# Varying a nanobody against a DUF2288 protein

The target was a DUF2288 domain-containing protein from Cyanobacteriota.

Target sequence: MGNIHEQLLEELAEVEWSDLIPHAQRDALIVVSDSLNLIEVAEAIAGDRVAQVQNWIGEKLLEKPTQEQLSDWNSHPDNLFNTLIVQPFVLIQAVV

Starting nanobody, numbered sequentially along the chain: QVQLQESGGGLVQPGGSLRLSCAASGFDVALDALSWVRQAPGEGREWVSSISPIGGNTYYADSVKGRFTIARDNVKNTLYLLMDSLKSDDTAVYYCARARDPKSLPADSWGQGTQVTVSS

The predicted pose of the binder on its target:
């Protein structure tokens, strides 16, 4: 059963912050709260579940990176993130 | 505070083109569903086009599909409506709005509107 879920599982990648810096510089990162499932979030965006996505944004569970986060991550460029691309943005979630 | 300000309207001949702009403040255009809606004199409001948050899926009413393009510029925090092949039926005041549902009339935050008049 080829579907968006299986496609997103194949595209899920773990990358270092250093590889994400170009995306940060173009303001293309969305930080996903550790309380959410990254695949589920990407599915909701791709599936146009607008009310659900707007609710997560309003609860600050999806946000653009803060300046404090960017400063911290720039000091630790080997920090790992799970990533999924939802053009033109890259969703990121920190790996503990 | 959320504010929306439309501009770019004017008088054009049939077949002409215009670009409408909607400057937003108080929120990030990338993180909201946004719509263009129009209202002709003596008519109700008609949904024209929408763009989804983050992923930016675009939607168009059948009456404008293939002629209009919705876009947003995240750097300028601005929504656009690029209108080509304009017809007299496109004459209306055009509004941008924040929406909970990208395929229906929005119920939240509206701009002041910009007049588009298509006549020979």
């Amino acid at each position: 059963m080829g579907n968006i879920h299986e496609q997103l599982l194949e595209e899920l990648a773990e990358v270092e912050w250093s590889d994400l810096i170009p995306h940060a510089q173009r303001d293309a990162l969305i930080v996903v709260s550790d309380s959410l499932n990254l695949i589920e979030v990407a599915e909701a965006i791709a599936g146009d579940r607008v009310a659900q996505v707007q609710n997560w944004i309003g609860e600050k569970l999806l946000e653009k990176p803060t300046q404090e986060q960017l400063s911290d991550w720039n000091s630790h460029p080997d920090n790992l993130f799970n990533t999924l691309i939802v053009q033109p943005f890259v969703l990121i979630q920190a790996v503990v | 505070q959320v504010q929306l300000q439309e501009s770019g309207g004017g008088l054009v001949q049939p077949g002409g083109s215009l670009r409408l702009s909607c400057a937003a403040s108080g929120f990030d255009v990338a993180l909201d569903a946004l719509s263009w809606v129009r209202q002709a004199p003596g008519e109700g409001r008609e949904w024209v086009s929408s763009i989804s948050p983050i992923g930016g899926n675009t939607y168009y009413a059948d009456s404008v599909k293939g002629r209009f393009t919705i876009a947003r510029d995240n750097v300028k925090n601005t929504l656009y409506l690029l209108m080509d092949s304009l017809k007299s039926d496109d004459t209306a005041v055009y509004y941008c709005a924040r929406a909970r549902d990208p395929k229906s009339l929005p119920a939240d935050s509206w701009g002041q509107g910009t007049q588009v008049t298509v006549s020979s």

All structures and binding effects described here were predicted by computation, not measured in experiments.

## 1. Asp32Ser and Gly56Asp

In the starting nanobody, the first reference, Asp32 in CDR1 hydrogen-bonded to target Gln54, while Gly56 in CDR2 had no steady partner. The Asp32Ser/Gly56Asp variant was predicted to bind far less avidly than the reference. No reliable binding pose emerged. Replacing glycine with a charged residue may have strained CDR2, but this candidate could not separate the two substitutions.

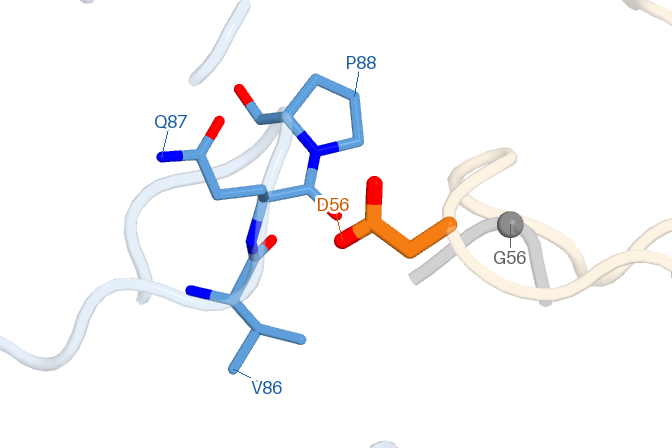
Gly56Asp, with the old residue in gray, the new side chain in orange, and target Val86, Gln87 and Pro88 in blue. Dashes in these pictures mark polar contacts in a single prediction; some don't hold up in repeat predictions, and the text doesn't count them.

## 2. Tyr59Trp

Tyr59 in CDR2 lay against target Asp48 and hydrogen-bonded to it. With Tyr59Trp, predicted affinity fell steeply from that of the reference. The complex could not be modeled with confidence. Tryptophan is bulkier than tyrosine and lacks its hydroxyl, so it may have been unable to offer the carboxylate a well-placed hydrogen bond.

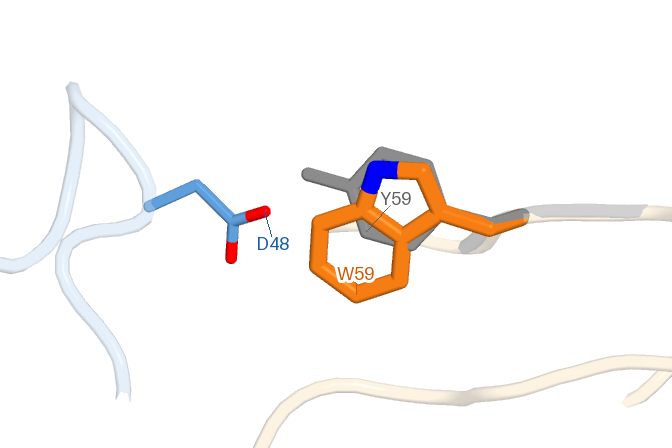
Tyr59Trp beside target Asp48.

## 3. Val29Ile and Gly56Asp

Neither Val29 in CDR1 nor Gly56 in CDR2 touched the target consistently. When Val29Ile and Gly56Asp were introduced, the modeled complex was much weaker than the reference. Its geometry was uncertain, and the original contacts did not explain the loss. A change in loop shape was one possibility.

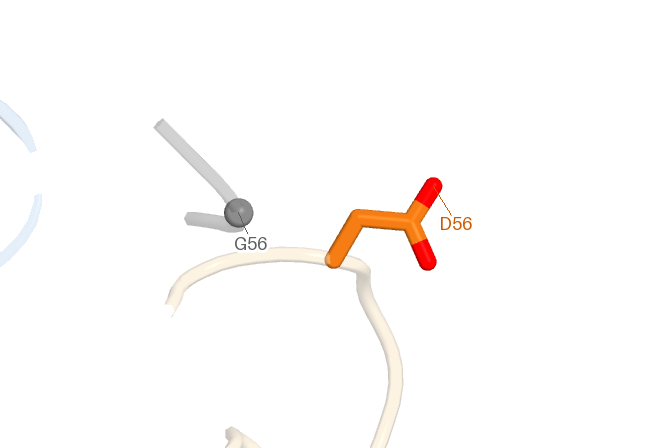
Gly56Asp, with no target residue near enough to be drawn.

## 4. Pro53Phe and Gly56Asp

Pro53 in CDR2 rested on target Val50, whereas Gly56 had no lasting contact. Following Pro53Phe and Gly56Asp, the complex was computed to be far less stable than the reference. No dependable pose was found. Phenylalanine may have crowded the target helix, but Gly56Asp had now appeared in three poor candidates, making it a suspect even though it was never tested alone.

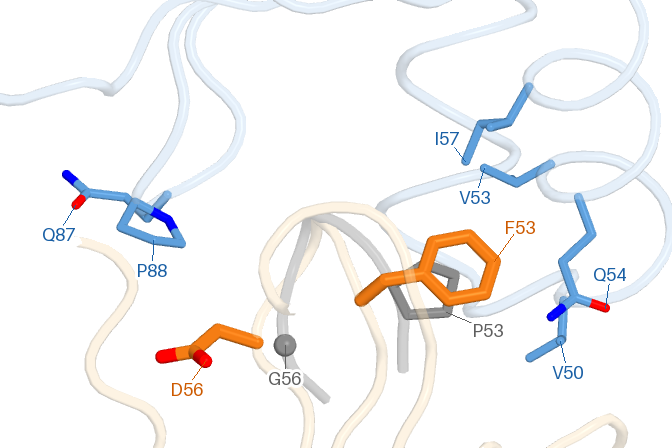
Pro53Phe and Gly56Asp with target Val50, Val53, Gln54, Ile57, Gln87 and Pro88.

## 5. Leu31Pro and Ala33Tyr

In CDR1, Leu31 packed against target Ile57, and Ala33 only grazed target Val50 and Gln54. Modeled together, Leu31Pro and Ala33Tyr appeared to impair binding severely, leaving the starting design as the reference. The nanobody could not be placed reliably. Proline may have distorted the loop while removing a hydrophobic contact, or tyrosine may have been too large for the space beside the helix.

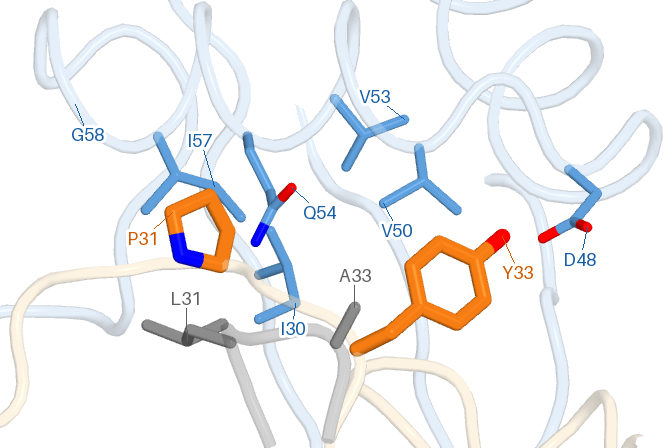
Leu31Pro and Ala33Tyr with target residues including Val50, Gln54 and Ile57.

## 6. Asp32Ser and Ala99Thr

Asp32 in CDR1 hydrogen-bonded to target Gln54, and Ala99 in CDR3 made a backbone hydrogen bond to the same residue. Going by the prediction, I'd call Asp32Ser with Ala99Thr a winner for binding, and this candidate became the reference.

Thr99 kept the backbone bond, while Ser32 made no steady contact, so the contacts did not explain the gain and neither substitution could take sole credit. The hydrogen bond from Asp32 was evidently dispensable in this setting.

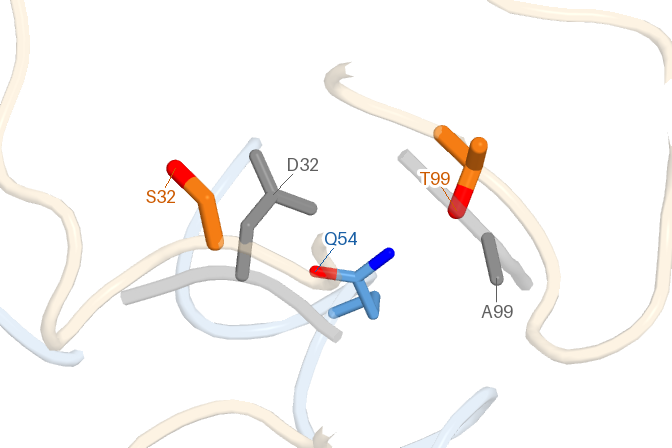
Ala99Thr and Asp32Ser around target Gln54.

## 7. Asp28Tyr and Leu31Val

Asp28 in CDR1 lay against target Lys64 and formed a salt bridge with it, while Leu31 leaned on target Ile57. The Asp28Tyr/Leu31Val variant was expected to bind much less avidly than the new reference. It yielded no trustworthy pose. Tyrosine cannot supply the negative charge, and valine has a shorter reach than leucine, so either could have loosened the loop's hold.

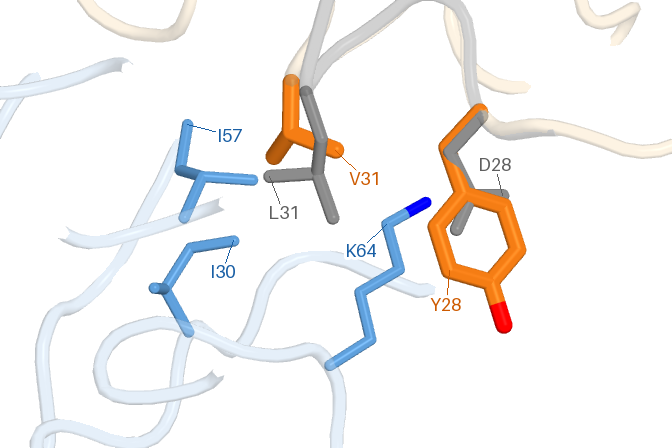
Asp28Tyr and Leu31Val with target Ile30, Ile57 and Lys64.

## 8. Tyr59Arg

The binder's Tyr59 still touched target Asp48 and hydrogen-bonded to it. With Tyr59Arg, computed affinity dropped far below that of the reference. Arginine can pair with aspartate, but no convincing complex formed in the model. Complementary charge was apparently not enough in this background, perhaps because the flexible side chain was poorly positioned.

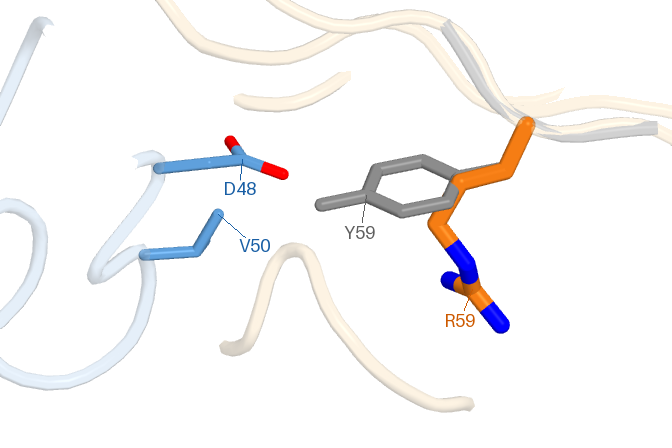
Tyr59Arg near target Asp48 and Val50.

## 9. Ala33Ile

Ala33 in CDR1 made only glancing contact with target Gln54. When Ala33Ile was introduced, the predicted complex was far weaker than the reference. The pose was too uncertain to reveal new contacts. Isoleucine branches close to the backbone, and the loop as it stood may have been unable to accommodate it.

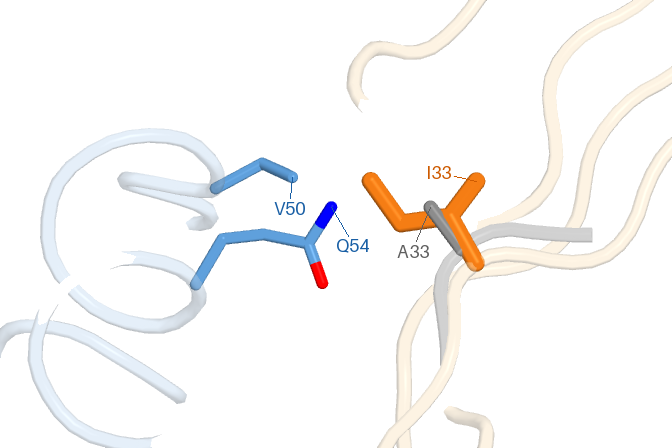
Ala33Ile with target Val50 and Gln54.

## 10. Ala33Ile and Leu34Met

In the reference, Ala33 brushed target Gln54, and its CDR1 neighbor Leu34 had no steady contact. Following Ala33Ile and Leu34Met, the modeled complex was far more stable, and both substitutions were carried forward.

Ile33 packed against target Val50 and Gln54, which lie a helical turn apart. The binder's framework residue Asn74 gained hydrogen bonds to target Lys64 and the backbone of target Asp27. Meanwhile, binder Pro53 lost its contact with target Val50, and binder Thr99 lost its backbone bond to target Gln54.

Met34 did not engage the target, yet it was the only difference from candidate 9. Its flexible, unbranched side chain may have adjusted the packing beneath CDR1 so that Ile33 could fit. Leu34Met was not tested alone.

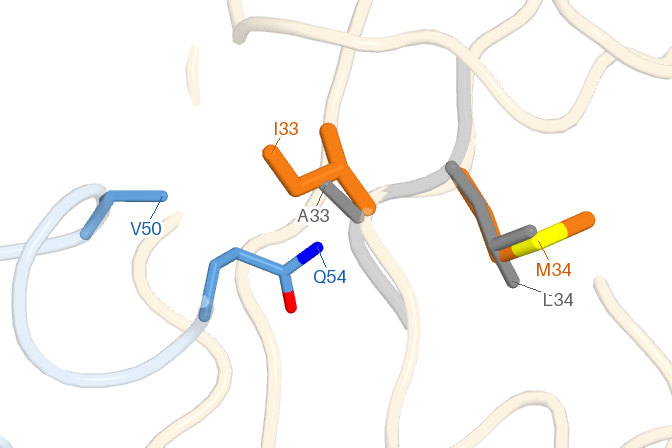
Ala33Ile and Leu34Met with target Val50 and Gln54.

## 11. Ile54Asp and Asn57Lys

In CDR2, Ile54 nestled among target Ile30, Ile45 and Phe89, while Asn57 touched and hydrogen-bonded to target Asp48. Modeled as a pair, Ile54Asp and Asn57Lys appeared to weaken binding greatly relative to the reference. No clear pose resulted. Burying a carboxylate among hydrophobic residues is costly and offered a likely explanation, although the lysine may also have disrupted the contact with target Asp48.

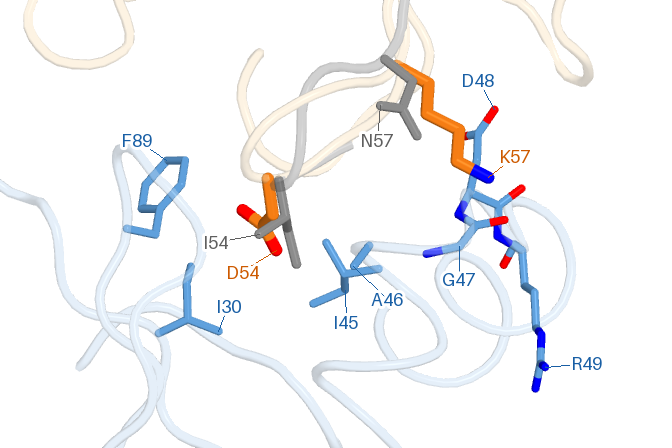
Ile54Asp and Asn57Lys with target residues including Ile30, Ile45, Asp48 and Phe89.

## 12. Ile33Ala and Ser52Glu

The binder's Ile33 covered target Val50 and Gln54, and Ser52 in CDR2 hydrogen-bonded to target Asp48. Against the reference, I'd call Ile33Ala with Ser52Glu a heavy loser for predicted binding. The model gave no reliable arrangement. Alanine presumably gave up the packing on the helix, while glutamate would have brought a negative charge toward an acidic residue.

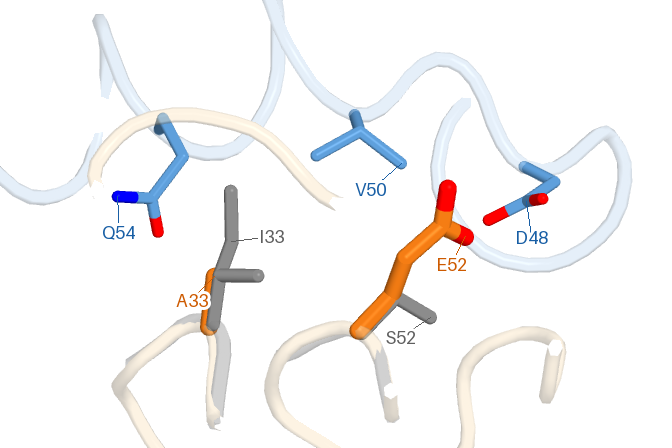
Ser52Glu and Ile33Ala with target Asp48, Val50 and Gln54.

## 13. Leu31Ile and Ser52Asp

The binder's Leu31 sat against target Ile57, and its Ser52 bonded to target Asp48. The Leu31Ile/Ser52Asp variant was predicted to bind far less avidly than the reference. Its placement remained unresolved. As in candidate 12, an acid at position 52 may have repelled target Asp48. Still, isoleucine differs in shape from leucine and could have contributed.

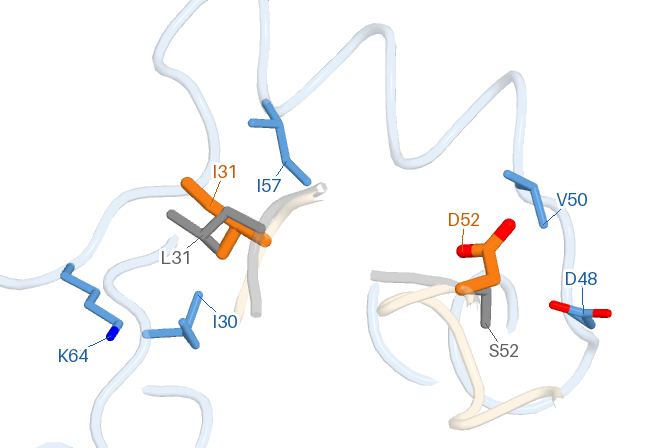
Leu31Ile and Ser52Asp with target Ile30, Asp48, Val50, Ile57 and Lys64.

## 14. Tyr59Arg

In the current reference, Tyr59 hydrogen-bonded to target Asp48 without packing against it. With Tyr59Arg, predicted affinity increased, and this candidate became the reference.

Arg59 formed a salt bridge with target Asp48, replacing a neutral hydrogen bond with a charge pair. The same substitution had fared very poorly in candidate 8, which lacked only Ile33 and Met34. Those residues may have settled the nanobody into an orientation that let arginine meet the carboxylate.

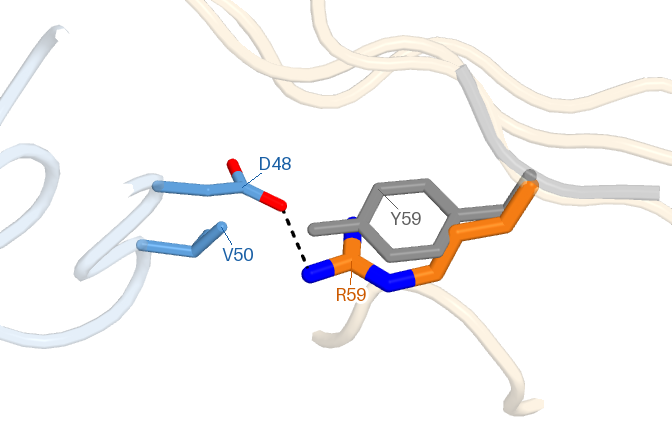
Tyr59Arg alongside target Asp48 and Val50.

## 15. Leu31Arg and Ile33Met

Two CDR1 residues lined the target helix, with Leu31 on target Ile57 and Ile33 on target Val50 and Gln54. When Leu31Arg and Ile33Met were introduced, the computed complex was much weaker, and the reference was retained. No pose could be trusted. Arginine would have put a charge against a hydrophobic surface, and methionine may have fitted less snugly than isoleucine.

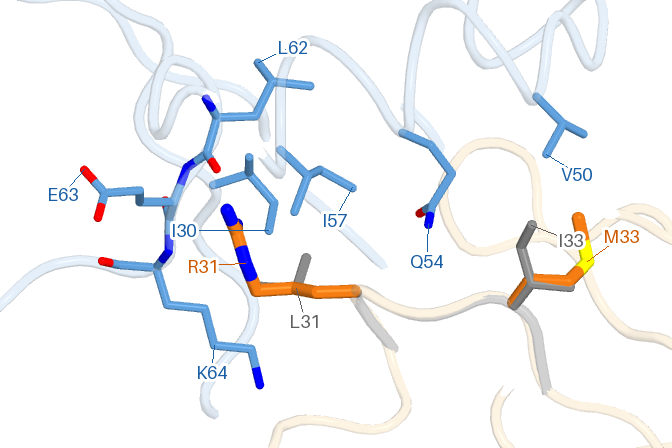
Leu31Arg and Ile33Met with target residues including Val50, Gln54, Ile57 and Lys64.

## 16. Ile54Trp

Ile54 in CDR2 pressed against target Ile45 and Phe89. Following Ile54Trp, the complex was predicted to be far less stable than the reference. The model did not settle on a binding geometry. Tryptophan is also hydrophobic, so its size and shape were the likelier problem.

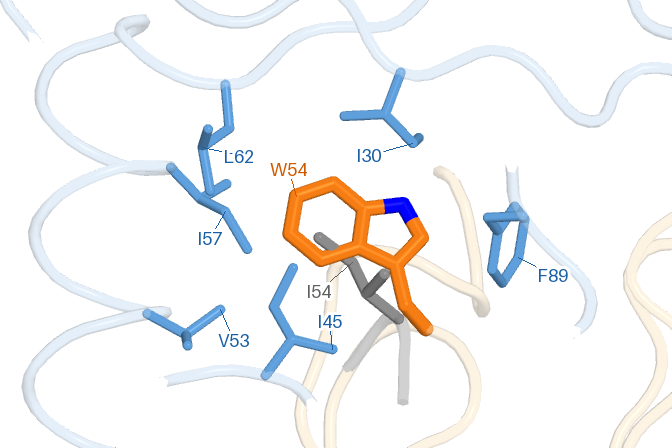
Ile54Trp among target Ile30, Ile45, Val53, Ile57, Leu62 and Phe89.

## The best design

Candidate 14 was the best overall, with a confidently modeled interface and far better predicted binding than the start. It carried Asp32Ser, Ala33Ile, Leu34Met, Tyr59Arg and Ala99Thr.

Final sequence: QVQLQESGGGLVQPGGSLRLSCAASGFDVALSIMSWVRQAPGEGREWVSSISPIGGNTRYADSVKGRFTIARDNVKNTLYLLMDSLKSDDTAVYYCARTRDPKSLPADSWGQGTQVTVSS

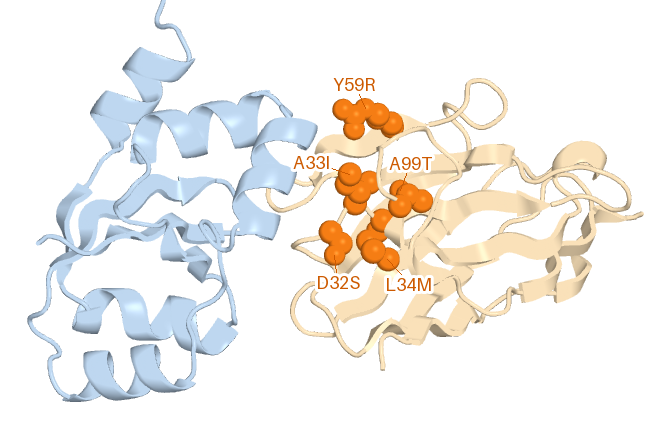
The whole final complex, with the target in pale blue, the binder in pale orange and the side chains that differ from the start as orange spheres.

## What this target wants from a binder

The predictions favored medium-sized hydrophobic side chains along the target helix bearing Val50, Gln54 and Ile57. In the final design, binder Ile33 covered target Val50 and Gln54, binder Pro102 also met Val50, and binder Leu31 and Pro53 met Ile57. Nearby, binder Ile54 lay against target Ile45 and Phe89, with binder Ala30 also touching Phe89.

Around target Asp48, they favored hydrogen-bond donors and a well-placed positive charge, supplied by binder Ser52, Asn57 and Arg59. Target Lys64 paired with the binder's acidic Asp28 and with its Asn74, which also reached the backbone of target Asp27.

The predictions disfavored tryptophan at binder positions 54 and 59. They also went against every candidate with an acid at 52, 54 or 56, or a replacement for Leu31, although those substitutions always came paired with another. Above all, the preferences depended on context: Ile33 was favored only alongside Met34, and Arg59 only once both were present.